# Editing an antibody Fv against a Corynebacterium protein

The target is a recombinase-like domain-containing protein from Corynebacterium.

Target sequence: MTRYLEPTQSRHGAPTNYELQLAHAVEALFSAGADTPEVLAEGLNNADVPGPGGSPWTAESFRNEMSRLGE

Starting Fv, with heavy (HC) and light (LC) chains each numbered sequentially: VH: QVQLVQSGAEVKKPGASVKVSCKGSGYTFTDYFMHWVRQAPGQRLEWIGEIFPKYGKTKYNQKFKGRVTLTVDISASTAYMELSSLRSEDTAVYYCARPLTKSVLGTIIGIWGQGTLVTVSS VL: DVVMTQSPLSLPVTPGEPASISCRSSQSLDLFDLKYPLNWYLQKPGQSPQLLIYGASKRASGVPDRFSGSGSGTDFTLKISRVEAEDVGVYYCMQGFISPHTFGQGTKVEIK

Co-folded model of the target and the binder:
């Protein structure tokens, strides 16, 4: 199932500081040429951006988190 | 009803600064990014930058070489764009604009202020 | 910067006829299962821009169904199935994810 970054949001409150930090880091990696979940996860870990629950990023957790934020 | 109302037109000389205000109403001001976009006569729209009011976090188009500063006054639900060291090519209509949603990944600018004409002439 | 290139830049149309506007990005707006927002705006004479299409293909609230958007990757299209006099103005595409966010040059649609 293809996911777009669309306007329909499931969130009820303001973006959190974590979400802002994550979005910034992901954009920076895209701008630097990262284009797969594997490379993006590695890039986030190298930048010390914590994953869900504080765990290191994996390709799977990156896909899951982008899916959650895209809802 | 969501509304963005901007300050009035300005005439400036080269080297001066201008500060344009944008008052948001009809929504929770701190929940959405505020973007600034300009359009010189006959030219395309050009993104200047964005600010997230709750944390004051900014991002700028580097074309402006640090000449732009975005700020907010949360208590007044008002965003400001200050552009310094004005040049004649900075003559443009300046817009504030709000995204359609609260999303942090991708922006869909959906709500625009009425625009503020800034004229820079000798 | 992601360069957005529109064609044609000028589009004289006869009312009732279809119109098609192309927008190409200098890099793909796709990322594996995610797609970057590609938005379309109409700026009518003397007015602020107004959102027509977001997410490449979704019509904004209140936009007539004669407007449709399509495309992916680097190639996007806005179509007007039957142009009306109120559709005159300049149409812009915009990419909304990679800073600085960038617009196409605009396509001026006018009645001939």

Nothing here is measured; every structure and outcome is a computed prediction.

## HC F52→M

HC F52, in CDR-H2, rests against target P15 and L20. Is methionine a gain, a loss or neutral?

Neutral, by prediction, so the starting design remains our template. Methionine keeps P15 but loses L20, and new contacts around target A14 may compensate.

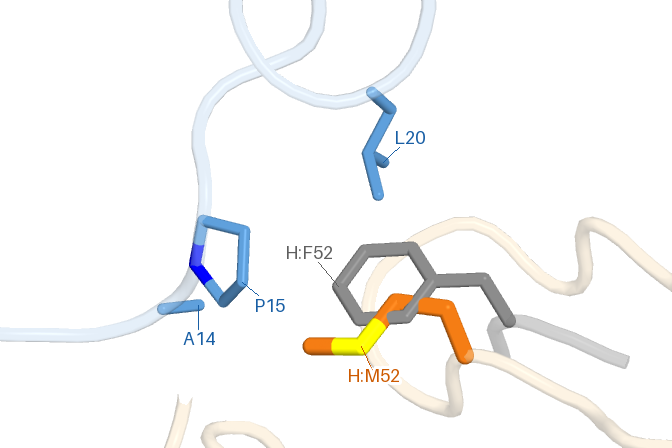
HC F52→M, with the old side chain gray, the new one orange, and target A14, P15 and L20 blue. The close-ups each come from a single predicted structure, whose polar contacts are dashed; a bond that most other predictions lack is treated as absent in the text.

## LC D33→M

LC D33, in CDR-L1, shares a backbone hydrogen bond with target R3. Does methionine weaken or strengthen the grip?

Neither: the modelled grip is essentially unchanged. The pose shifts, and methionine trades that bond for a nonpolar contact with target M66.

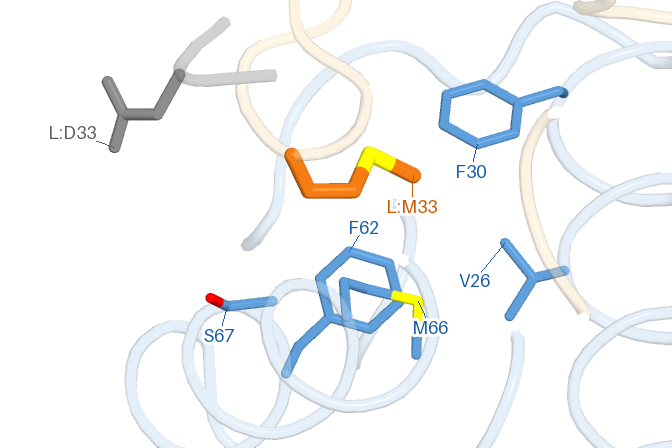
LC D33→M near target F62 and M66, with the old binder overlaid on the new pose.

## LC D33→Q

Now glutamine replaces the same aspartate, whose backbone pairs with target R3. Does binding rise?

No, predicted binding stays flat. The pose shifts again and glutamine leans on target R63, suggesting that the negative charge is dispensable.

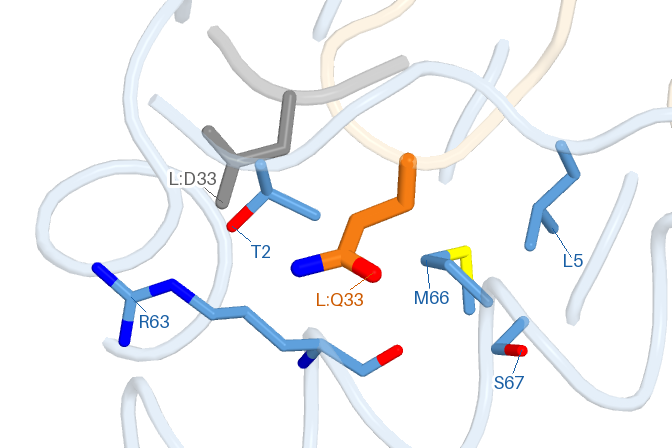
LC D33→Q near target R63 and M66, with the old binder overlaid on the new pose.

## HC V104→P

HC V104, in CDR-H3, sits among target P15, E19, L20 and A23. Would you call proline a gain, a loss or neutral?

A predicted gain, and this variant becomes the template. Proline keeps P15 and A23, gives up E19 and L20, and reaches target L69, while HC Y32 gains a hydrogen bond to target Q9. The compact ring may steady the loop in a shape that suits this largely nonpolar patch.

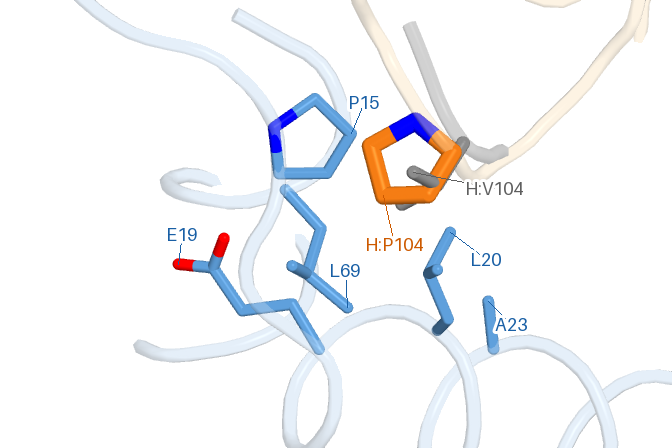
HC V104→P among target P15, A23 and L69.

## LC D33→E

In the new template, LC D33 forms a salt bridge with target R63. Does the longer glutamate loosen or tighten the hold?

Neither, according to the prediction. Glutamate only grazes R63, so the bridge probably contributes little.

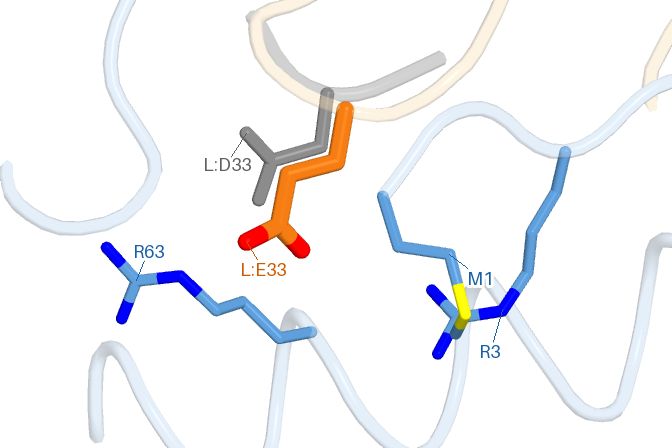
LC D33→E near target R3 and R63.

## LC K58→Y

LC K58, in CDR-L2, makes a salt bridge with target E6. Is tyrosine a gain, a loss or neutral?

The computed effect is neutral. Tyrosine drops the bridge and merely brushes target T2; added CDR-H3 contacts with target H12 and M66 may offset that.

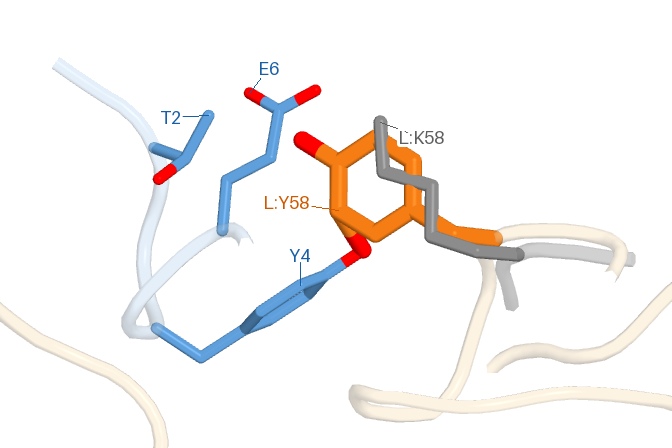
LC K58→Y near target T2, Y4 and E6.

## LC K58→R

Arginine preserves the positive charge that LC K58 offers target E6. Is the grip weaker or stronger?

It is predicted to be much the same. The pose shifts and arginine finds no lasting partner, another sign that this bridge may be optional.

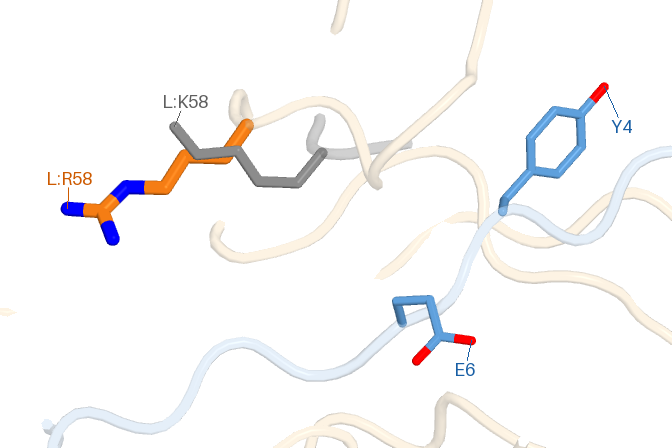
LC K58→R near target Y4 and E6.

## LC Y36→M

LC Y36, in CDR-L1, has no consistent target contact in this template. Does methionine raise binding?

No, modelled binding stays level. Methionine does not engage the target either, which probably explains the indifference.

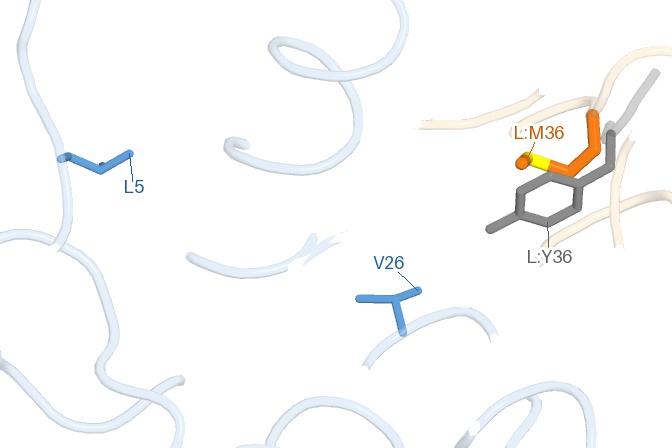
LC Y36→M near target L5 and V26.

## HC T101→Y

HC T101, in CDR-H3, touches target P7 and Q9. How would you label the bulkier tyrosine: gain, loss or neutral?

Neutral is the prediction. Tyrosine gives up both contacts, so they seem to carry little weight.

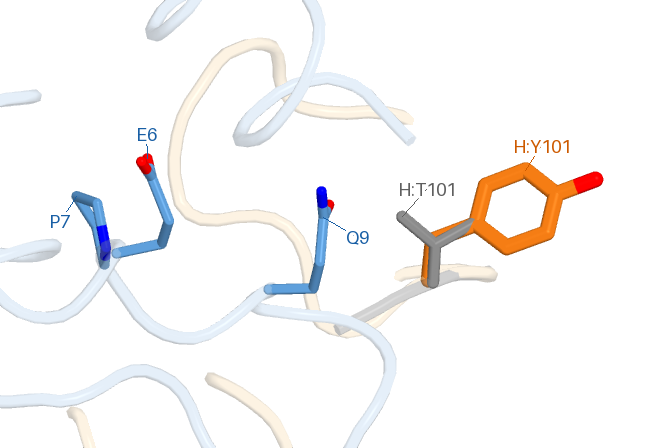
HC T101→Y near target E6, P7 and Q9.

## HC G106→F

HC G106, in CDR-H3, has no side chain and no persistent target contact. Does phenylalanine weaken or strengthen the grip?

It greatly strengthens the predicted grip and joins HC P104 in the template. The ring lies against target G70, and in the shifted pose HC P104 reaches target L20, HC L105 target M66, and LC L34 target S67. A helical glycine leaves backbone exposed, plausibly offering a flat seat for the ring, though the neighbouring contacts may also contribute.

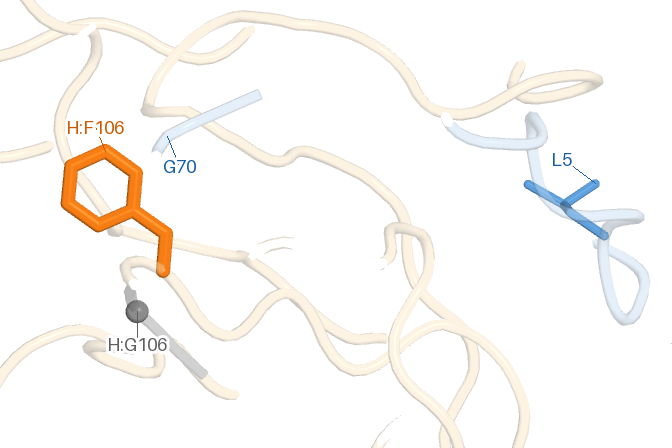
HC G106→F near target L5 and G70.

## HC Y32→Q

HC Y32, in CDR-H1, now only skims target Q9 and S10. Does binding rise with glutamine?

No, predicted binding falls, and tyrosine stays. Glutamine makes no stable contact, while HC K57 gains a hydrogen bond to target N17. These contacts do not explain the drop.

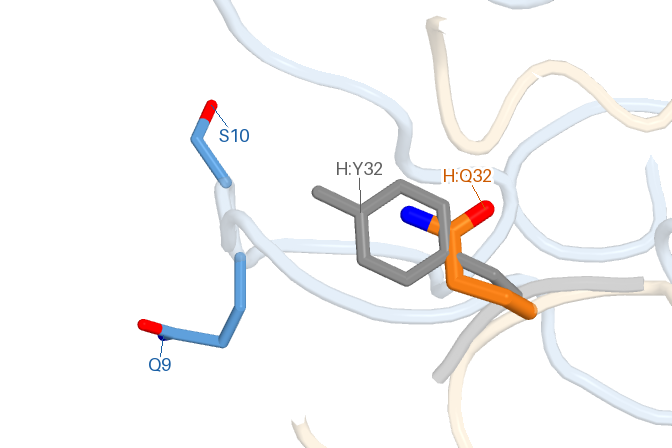
HC Y32→Q near target Q9 and S10.

## LC F97→V

LC F97, in CDR-L3, presses against target E27 and F30. Is valine a gain, a loss or neutral?

A computed loss, so the template keeps phenylalanine. Valine retains F30 but not E27, the pose shifts, and HC P104 and LC F32 lose target L20 and L40, respectively. The larger ring probably braces the Fv against this helix.

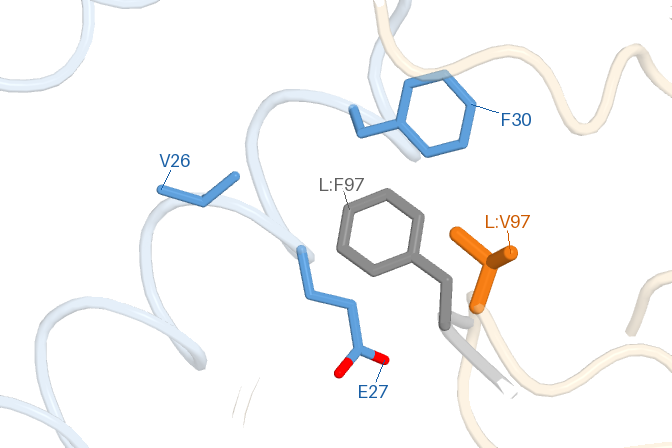
LC F97→V beside target V26, E27 and F30.

## HC Y55→F

HC Y55, in CDR-H2, lies on target N17 and L20. Does phenylalanine, lacking the hydroxyl, loosen or tighten the hold?

Neither: the expected hold is about the same. The ring keeps both contacts and adds target T16, so the hydroxyl appears unnecessary.

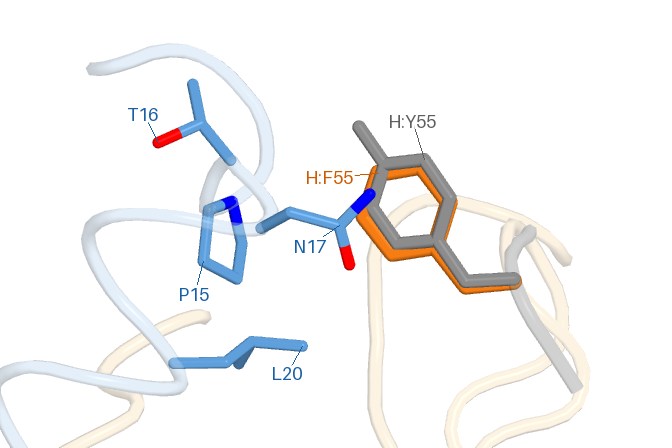
HC Y55→F beside target T16, N17 and L20.

## LC S99→N

LC S99, in CDR-L3, hydrogen-bonds through its backbone to target E27. Does asparagine increase binding?

No, it stays flat in the prediction. The backbone bond persists, and the amide apparently adds nothing to it.

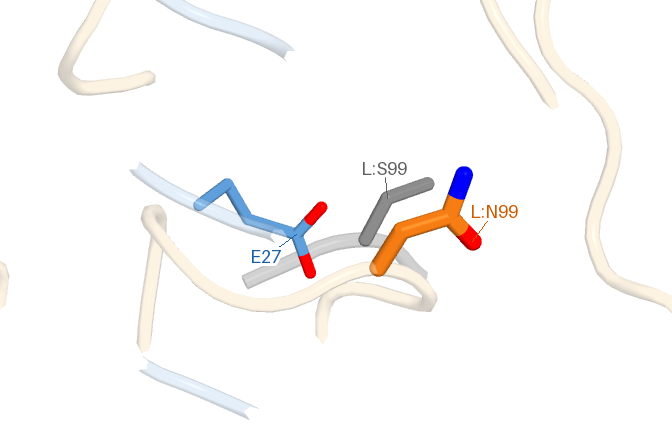
LC S99→N beside target E27.

## HC P104→F

HC P104 now nestles among target P15, E19, L20, A23 and L69. Is phenylalanine a gain, a loss or neutral?

A large predicted loss, so proline stays. Phenylalanine touches the same residues, but the pose shifts, HC L105 loses target L69, and HC F106 leaves target G70. New polar bonds to target E6 do not make up for this. Extra bulk, lost rigidity or both probably unseat the loop.

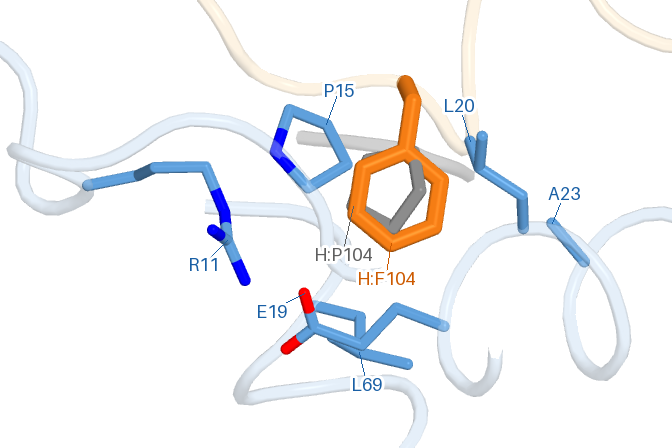
HC P104→F among target P15, E19, L20, A23 and L69.

## LC S99→H

This step puts histidine in place of LC S99, which holds target E27 by its backbone alone. Does the grip weaken or strengthen?

The modelled grip strengthens, and the edit is kept. Histidine preserves the backbone bond while its side chain both hydrogen-bonds to E27 and rests against it; HC K59 also gains a hydrogen bond to target H24. The ring likely supplies reach and surface that serine and asparagine lack.

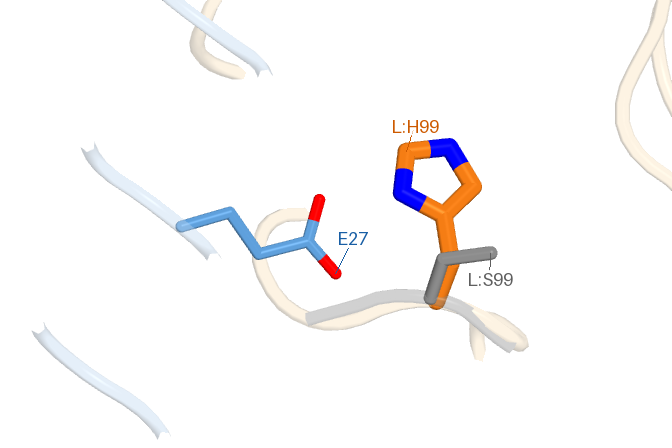
LC S99→H beside target E27.

## The design with HC V104→P, HC G106→F and LC S99→H

The best variant in the series carries these three edits and is predicted to bind far better than the start.

Its sequence: VH: QVQLVQSGAEVKKPGASVKVSCKGSGYTFTDYFMHWVRQAPGQRLEWIGEIFPKYGKTKYNQKFKGRVTLTVDISASTAYMELSSLRSEDTAVYYCARPLTKSPLFTIIGIWGQGTLVTVSS VL: DVVMTQSPLSLPVTPGEPASISCRSSQSLDLFDLKYPLNWYLQKPGQSPQLLIYGASKRASGVPDRFSGSGSGTDFTLKISRVEAEDVGVYYCMQGFIHPHTFGQGTKVEIK

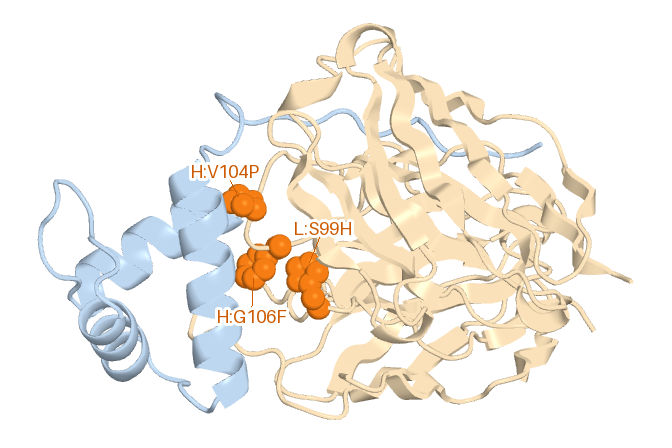
The whole final complex, with the target pale blue, the binder pale orange, and side chains that differ from the start as orange spheres.

So what does this target want from a binder? The predictions favor a nonpolar CDR-H3 tip: compact proline at HC 104 against target P15, A23 and L69, leucine at HC 105 (never varied) against target M66 and L69, and an aromatic ring at HC 106 over target G70. Around target E27 and F30, they favor a large ring at LC 97 and a hydrogen-bonding histidine at LC 99, alongside the salt bridge from HC K59 to target E27.

The predictions tolerate the edits tried at HC 52, 55 and 101 and at LC 33, 36 and 58, even where a salt bridge disappears. They argue against replacing HC Y32 with glutamine, shrinking LC F97 to valine and, above all, putting bulky phenylalanine at HC 104.